Student: The target is a polymerase beta nucleotidyltransferase domain-containing protein from Ignavibacteria, possibly just one domain of it.

Target sequence: MKDERLNNIVKILIDKLHPKKLILFGSRGKEVASFNSDYDIAVDTNQISIREKRELKEKIDEIIGLHKFDLVFLKEVEKGFADLIQKTGKVIYER

Starting nanobody, numbered sequentially: EVQLVESGGGLVQPGGSLRLSCAASGFTSSFYAMAWFRQAPGKEREGVSGIRSSSGDTYYADSVKGRFTISSDNAKNTVYLQMNSLRPEDTAVYYCARVLFFISFDDLEENVEYWGKGTLVTVSS

Predicted complex (target, then binder):
Amino acid sequence: MKDERLNNIVKILIDKLHPKKLILFGSRGKEVASFNSDYDIAVDTNQISIREKRELKEKIDEIIGLHKFDLVFLKEVEKGFADLIQKTGKVIYER
Amino acid sequence: EVQLVESGGGLVQPGGSLRLSCAASGFTSSFYAMAWFRQAPGKEREGVSGIRSSSGDTYYADSVKGRFTISSDNAKNTVYLQMNSLRPEDTAVYYCARVLFFISFDDLEENVEYWGKGTLVTVSS
Repeated sequence: MKDERLNNIVKILIDKLHPKKLILFGSRGKEVASFNSDYDIAVDTNQISIREKRELKEKIDEIIGLHKFDLVFLKEVEKGFADLIQKTGKVIYER
Repeated sequence: EVQLVESGGGLVQPGGSLRLSCAASGFTSSFYAMAWFRQAPGKEREGVSGIRSSSGDTYYADSVKGRFTISSDNAKNTVYLQMNSLRPEDTAVYYCARVLFFISFDDLEENVEYWGKGTLVTVSS
């Protein structure tokens, strides 16, 4: 069965961020004990304002309901973490 | 404007091989993701194979694994489907498609941006 929620999130991210790349990755510490799916997405995009990030997360929160959504901007996190995501994550969009 | 033109279809005997080509034009930058679909008479269209050009990741329907190979030639903006060990049930119109994104093989079709015109493959003795 398709994950329609995840598909809708990805469409929103493409439309709003115009990213170079989207990567689906897992939260290692939290997945061991949960039935709920967590949505961990990393994005390679140009910097956007804190306000724009807040508005984007609010829109996504309306879709995800009780599920947890984490969005990581690859250009804004520690290089080792960004490299790990790129090595181990699944690229789901790239332009 | 993106255009997708398939070629290489035809009549082939069971056990034979064909190579389909899909020439893409209108891309402004790197190749995104491309896929092959097929539709047999009286059946729903189904995904056959997909490829991301940058990573080289490839995906196949279970019914074609080990027999079909998808590949790309970025210099020619062309995607190929090498079809070996063909069977009568492989008879279908084959479509090339540009896919905006996909998470798994099951969501390829819903995320197609552009479809080619299709090329007919007939596998018959």

Tutor: Every structure and every change in binding we discuss comes from prediction rather than measurement.

Student: What does Asp107Glu do in the nanobody's CDR3?

Tutor: It is predicted to bind worse. Asp107 rests against the target's Lys2 and Asn7 and hydrogen-bonds to Asn7. Glutamate keeps the charge but reaches one carbon farther, which may spoil that fit. The mutant has no reliable modelled pose, so the starting design remains the current lead.

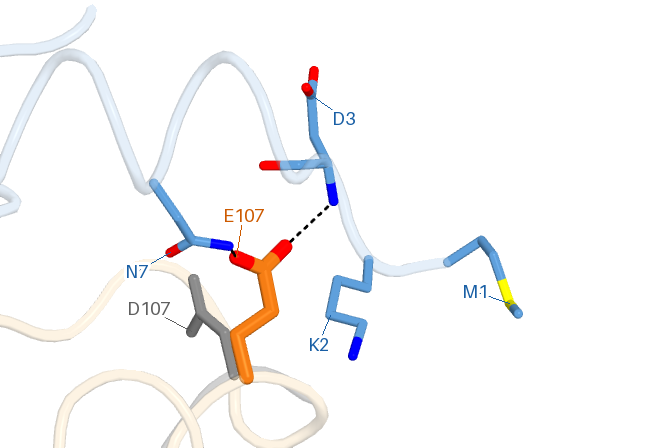
Asp107Glu near target Met1, Lys2, Asp3 and Asn7, with the old side chain gray, the new one orange and target residues blue. The close-ups each come from a single predicted structure, whose polar contacts are dashed; the discussion ignores those that don't recur across predictions.

Student: And the shorter Asp107Ser?

Tutor: Predicted affinity falls, again without a trustworthy pose. Serine can hydrogen-bond, but it lacks aspartate's charge and reach. Taken with glutamate, this suggests the site needs both the charge and the right length.

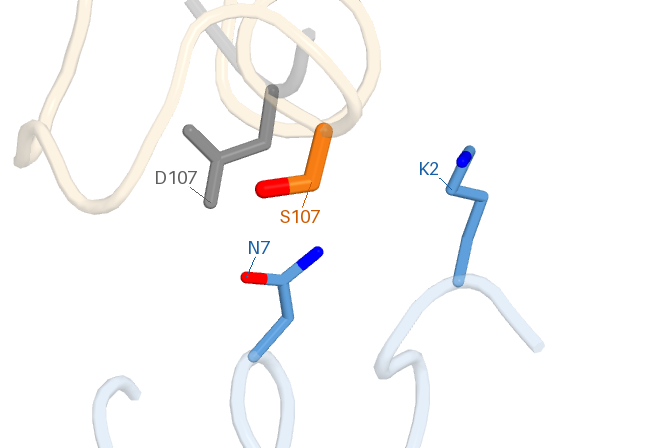
Asp107Ser beside target Lys2 and Asn7.

Student: What about Phe101Ile, also in CDR3?

Tutor: The calculation disfavors it. Phe101 lies across the target's helix at Asn7, Val10, Lys11 and Ile14, and reaches Tyr93 on a strand. Isoleucine is hydrophobic but smaller, and may cover too little in this design. Its own placement is uncertain.

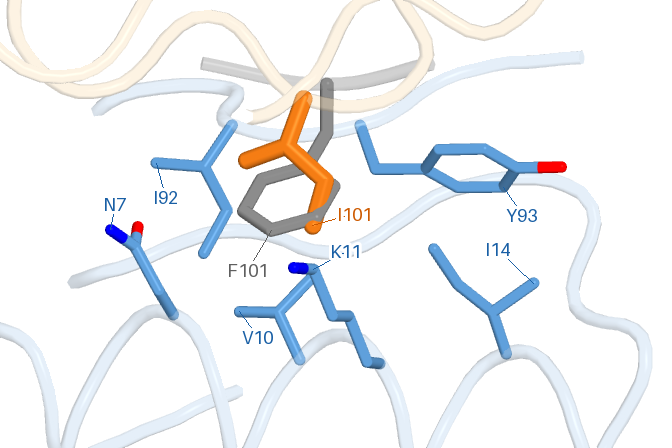
Phe101Ile among target Asn7, Val10, Lys11, Ile14, Ile92 and Tyr93.

Student: How does Phe101Tyr fare?

Tutor: Predicted binding is reduced, and no convincing complex emerges. The ring survives, but its added hydroxyl needs room and a polar partner, which the largely hydrophobic patch around the target's Val10 and Ile14 may not offer.

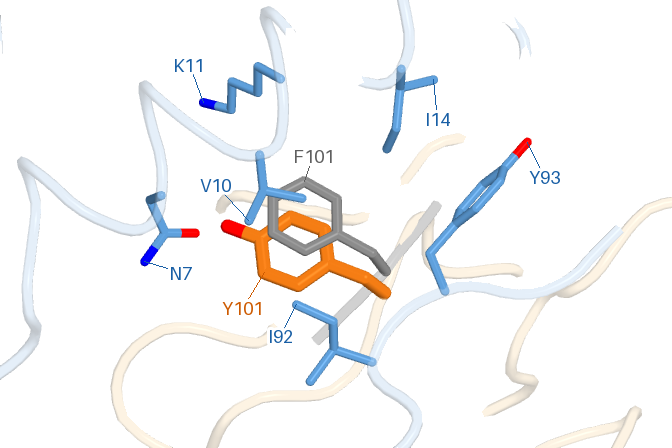
Phe101Tyr laid onto the earlier design's pose, with target Asn7, Val10, Lys11, Ile14, Ile92 and Tyr93.

Student: Does Ile103Leu change anything?

Tutor: This mutant is predicted to bind worse. Ile103, in CDR3, nestles against the target's Leu6, Asn7 and Ile92, while its backbone hydrogen-bonds to Lys90. Leucine is the same size but branches farther from the backbone, so shape probably matters, though there is no dependable pose to confirm it. None of these mutations is kept.

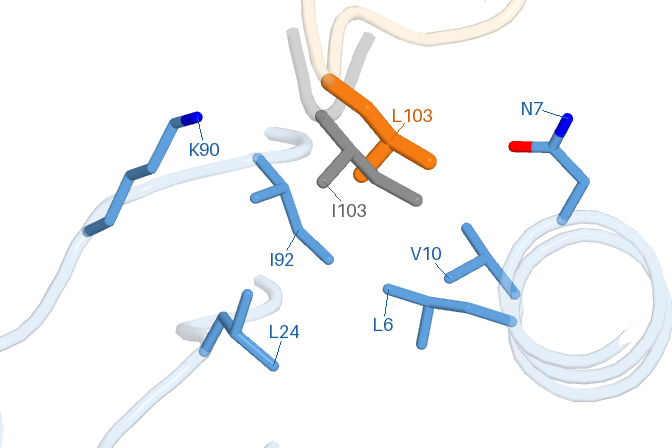
Ile103Leu among target Leu6, Asn7, Val10, Leu24, Lys90 and Ile92.

Student: What happens with Tyr32Ser, in CDR1?

Tutor: Predicted affinity rises, and this becomes the current lead. Tyrosine lies against the target's Tyr93, Glu94 and Arg95. Serine gives up that packing and instead hydrogen-bonds to the backbone of Glu94. A short hydroxyl side chain seems well placed to meet the strand there.

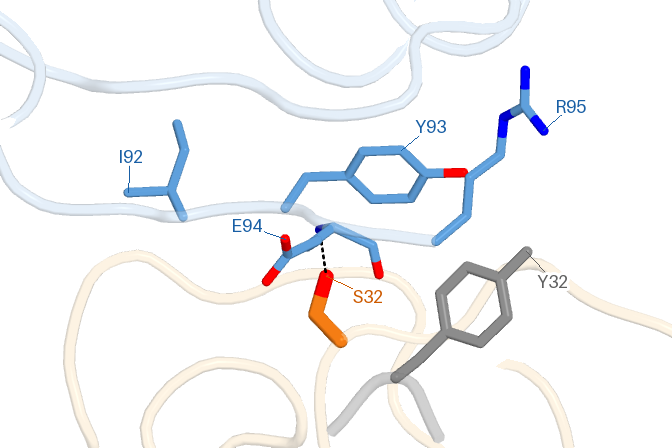
Tyr32Ser beside target Ile92, Tyr93, Glu94 and Arg95.

Student: With Ser32 in place, what does Phe102Trp do in CDR3?

Tutor: Predicted binding is essentially unchanged. In the current lead, Phe102 only grazes the target's Ile92. Trp102 makes a backbone-to-backbone hydrogen bond with it, and the binder's Asp106 gains one to the backbone of target Met1. Neither bond involves the larger ring, and they bring no clear advantage, so Phe102 stays.

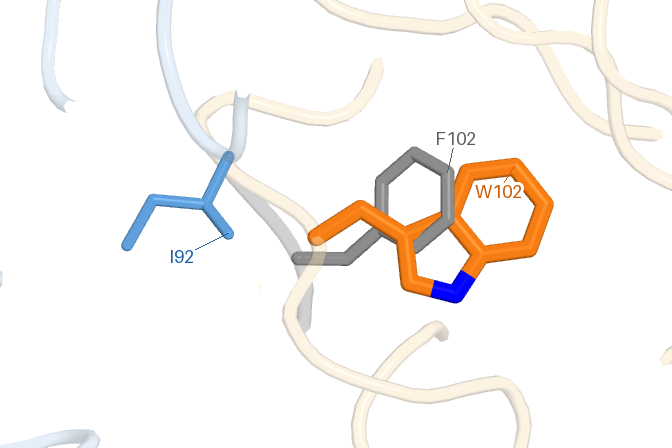
Phe102Trp beside target Ile92.

Student: And Asp107Ser in this background?

Tutor: It is disfavored here too. Asp107 still hydrogen-bonds to the target's Asn7 in the current lead, and with serine the complex cannot be modelled with confidence. Ser32 apparently does not make up for losing the carboxylate.

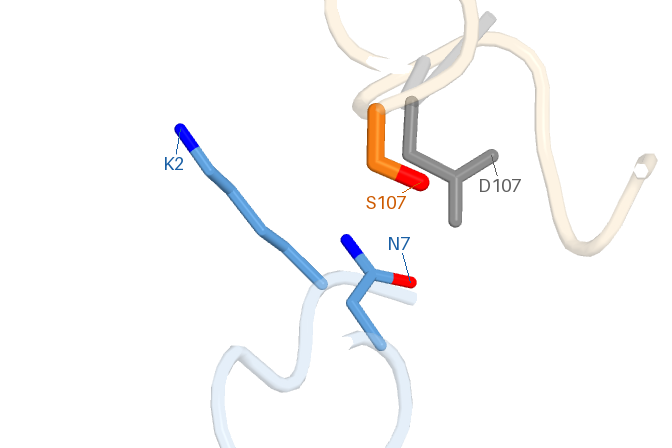
Asp107Ser near target Lys2 and Asn7.

Student: What about Ser32Trp?

Tutor: Predicted affinity stays about level. Tryptophan trades the hydrogen bond to target Glu94 for packing against Arg95. Elsewhere, the binder's Arg52 settles against target Val91, and Asp106 touches Met1 and bonds to its backbone. These gains may offset the lost bond, and they argue against bulk alone being tyrosine's drawback. We keep Ser32.

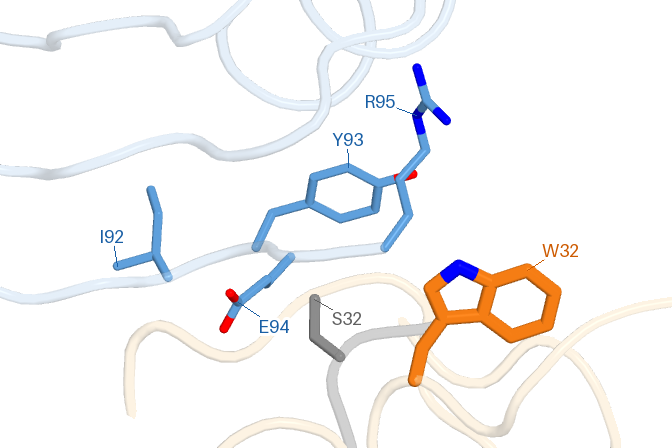
Ser32Trp beside target Ile92, Tyr93, Glu94 and Arg95.

Student: How does Phe102Ile compare?

Tutor: The calculation finds little difference. Isoleucine, like phenylalanine, just brushes the target's Ile92, while the binder's Asp107 gains packing against Asn7. With three differently shaped hydrophobic residues performing alike, this side chain probably contributes little. The current lead stands.

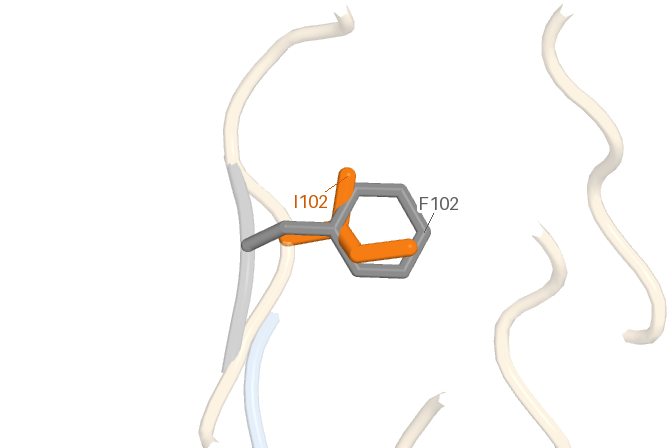
Phe102Ile, with no target residue close enough to be drawn.

Student: And Ile103Gln?

Tutor: Predicted binding is reduced, with no credible pose, so Ile103 stays. Glutamine would put a flexible, polar amide where isoleucine meets the target's Leu6 and Ile92. Since leucine is also disfavored, the site seems to ask for a particular shape as well as hydrophobicity.

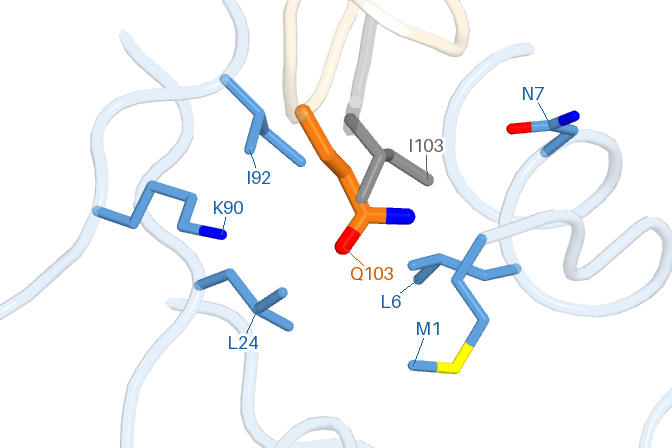
Ile103Gln among target Met1, Leu6, Asn7, Leu24, Lys90 and Ile92.

Student: What does Ala33Phe do in CDR1?

Tutor: It is predicted to bind far better and becomes the current lead. Yet neither alanine nor phenylalanine makes lasting contact with the target. The binder's Arg52 gains packing on target Val91, Asp106 gains packing and a hydrogen bond at Met1, and Ile103 loses touch with Asn7.

Student: Don't those same gains appear with Ser32Trp?

Tutor: They do, with no net benefit, so the contacts don't explain this result. The ring might brace the binder's loops, but that is conjecture.

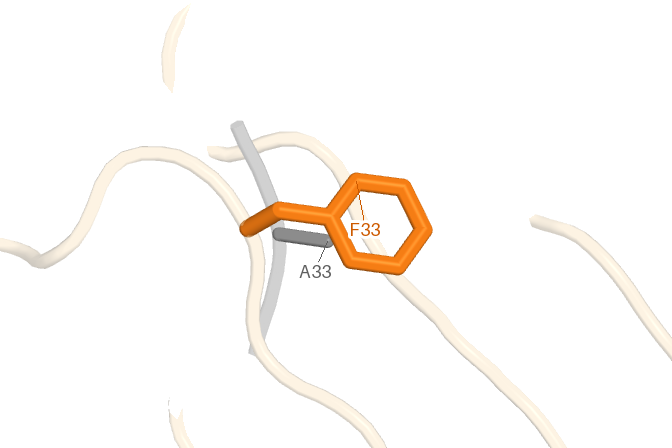
Ala33Phe, with no target residue near enough to be shown.

Student: What about Phe31Ser/Phe101Ile/Phe102Trp together?

Tutor: Predicted binding is improved, and all three enter the current lead. In CDR1, Ser31 lightly touches the target's Glu94 and Arg95, where Phe31 had no stable contact. Ile101 keeps the helix contacts with Val10, Lys11 and Ile14 but gives up Asn7 and Tyr93. Trp102 retains the backbone bond that Phe102 makes to Ile92 in the preceding lead.

The binder's Phe33 now packs against target Val91, Ile92 and Tyr93. Meanwhile, Arg52 loses its hydrogen bond to the backbone of target Val91, Ser54 its packing on Glu94, and Asp107 its bond to Asn7.

Student: But Phe101Ile is disfavored in the starting design.

Tutor: Yes, so its surroundings appear to matter. Perhaps a smaller residue suffices once Phe33 covers the target's Tyr93. With three simultaneous mutations, we cannot credit any one of them.

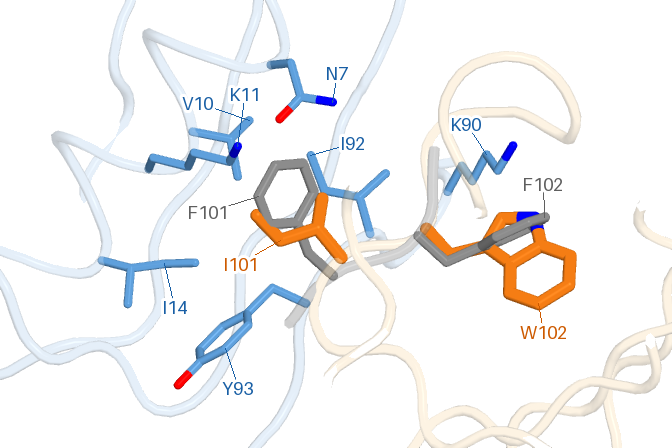
Phe101Ile and Phe102Trp with target Asn7, Val10, Lys11, Ile14, Lys90, Ile92 and Tyr93.

Student: How does Phe33Ile/Asp106Glu/Asp107Ser fare?

Tutor: Predicted affinity falls sharply, and the mutant is dropped. Ile33 loses the ring's packing along the target's strand. Asp106 had contacted target Met1 and Lys2 and bonded to the Met1 backbone, whereas Glu106 sits near Asp3, a like charge. Ser107 only skims Asp3, where aspartate had bonded to its backbone and leaned on Lys2.

The binder's Arg52 also loses its salt bridge to target Glu94. It escapes the like charge of Lys21 and bonds to the Val91 backbone, and binder Ser104 bonds to Asp3, but these evidently don't compensate. Any of the three mutations could contribute to the fall.

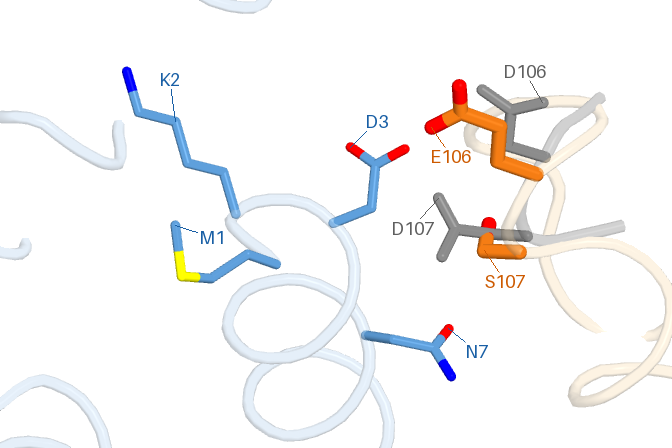
Asp107Ser and Asp106Glu near target Met1, Lys2, Asp3 and Asn7.

Student: And Phe33Ala by itself?

Tutor: It is predicted to bind worse, so Phe33 stays. Alanine loses the packing against the target's Val91, Ile92 and Tyr93. The binder's Arg52 shifts too, leaving Lys21 and its Glu94 salt bridge to lie against another positive residue, Lys90, and swapping packing on Val91 for a bond to its backbone. This isolates Phe33's contribution, and suggests the ring both covers the strand and helps position Arg52.

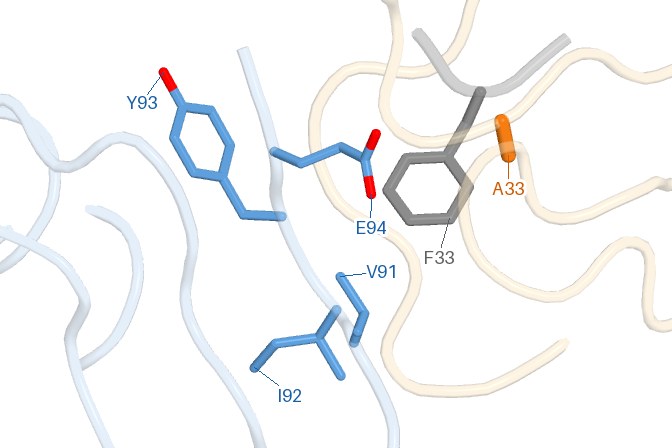
Phe33Ala beside target Val91, Ile92, Tyr93 and Glu94.

Student: What happens with Ile103Thr/Asp106Gly/Asp107Leu?

Tutor: The calculation strongly disfavors it and yields no reliable pose, so it is set aside. Threonine keeps isoleucine's branching but is smaller and more polar for a site beside the target's Leu6. Glycine and leucine remove both carboxylates that engage target Met1, Lys2 and Asp3. Each is a plausible cost, but we cannot separate them.

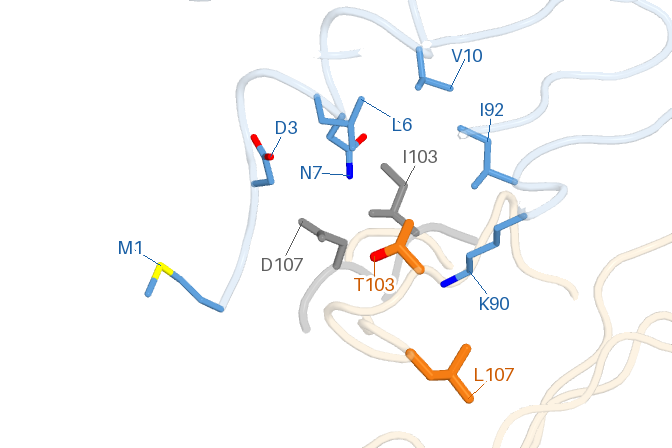
Ile103Thr and Asp107Leu laid onto the earlier design's pose, with target Met1, Asp3, Leu6, Asn7, Val10, Lys90 and Ile92.

Student: What about Asn111Phe, in CDR3?

Tutor: Predicted binding is reduced. Asparagine hardly reaches the target's Asn7 and Lys11, while phenylalanine packs against both, and the binder's Asp107 regains its packing and hydrogen bond with Asn7. However, Ile101 loses target Lys11, Asp106 loses Lys2, and the binder's Glu110 sits close to the like-charged target Glu4. The ring may win its contacts by displacing more useful ones, so Asn111 stays.

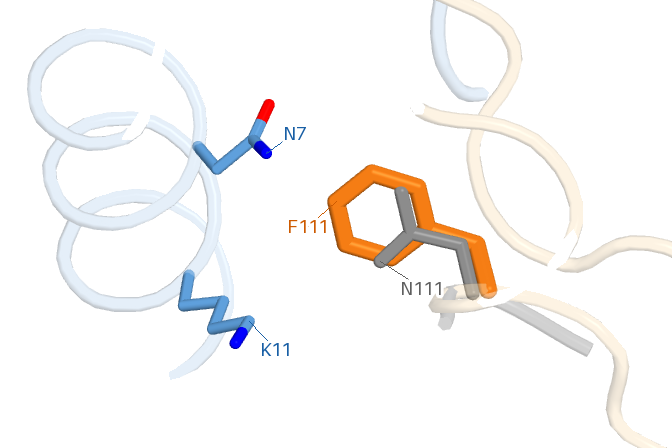
Asn111Phe beside target Asn7 and Lys11.

Student: Which design comes out best overall?

Tutor: The one carrying Phe31Ser/Tyr32Ser/Ala33Phe/Phe101Ile/Phe102Trp. It is predicted to bind far better than the start, and its interface is modelled with confidence.

Final sequence: EVQLVESGGGLVQPGGSLRLSCAASGFTSSSSFMAWFRQAPGKEREGVSGIRSSSGDTYYADSVKGRFTISSDNAKNTVYLQMNSLRPEDTAVYYCARVLIWISFDDLEENVEYWGKGTLVTVSS

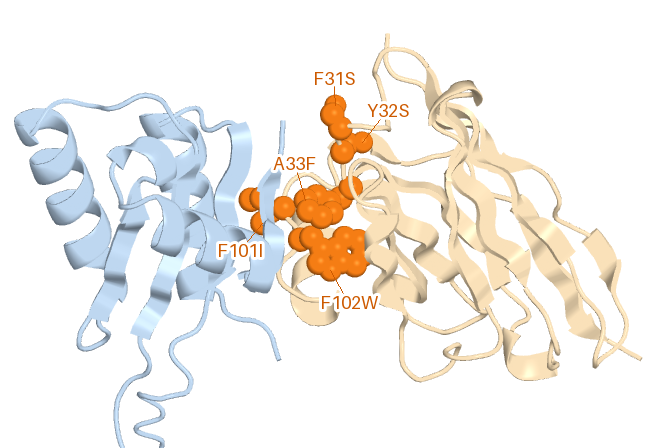
The whole final complex, with the target pale blue, the binder pale orange and side chains that differ from the start as orange spheres.

Student: So what does this target want from a binder?

Tutor: The predictions favor covering three neighboring regions. Along the target's strand from Lys90 to Glu94, they favor an aromatic ring at binder position 33, with Leu100 against Tyr93 and backbone hydrogen bonds from positions 102 and 103. In CDR2, Arg52 forms a salt bridge and Ser54 a hydrogen bond with target Glu94, though neither is tested by mutation. Serine or tryptophan suits position 32, and 102 accepts several hydrophobic side chains.

On the target's helix, they favor closely fitted hydrophobic residues: isoleucine at 103 against Leu6, and a nonpolar side chain at 101 against Val10, Lys11 and Ile14. Isoleucine serves at 101 only in the company of the other mutations.

At the target's N-terminus, the favored designs keep short acidic side chains at 106 and 107, along with Glu110, which pairs with Lys2 and hydrogen-bonds to Asn7.

The predictions argue against shrinking Phe33, replacing Ile103 or Asp107, adding a hydroxyl to the ring at 101, or putting phenylalanine at 111. They also counsel caution with acidic side chains that stray toward the target's own Asp3 and Glu4.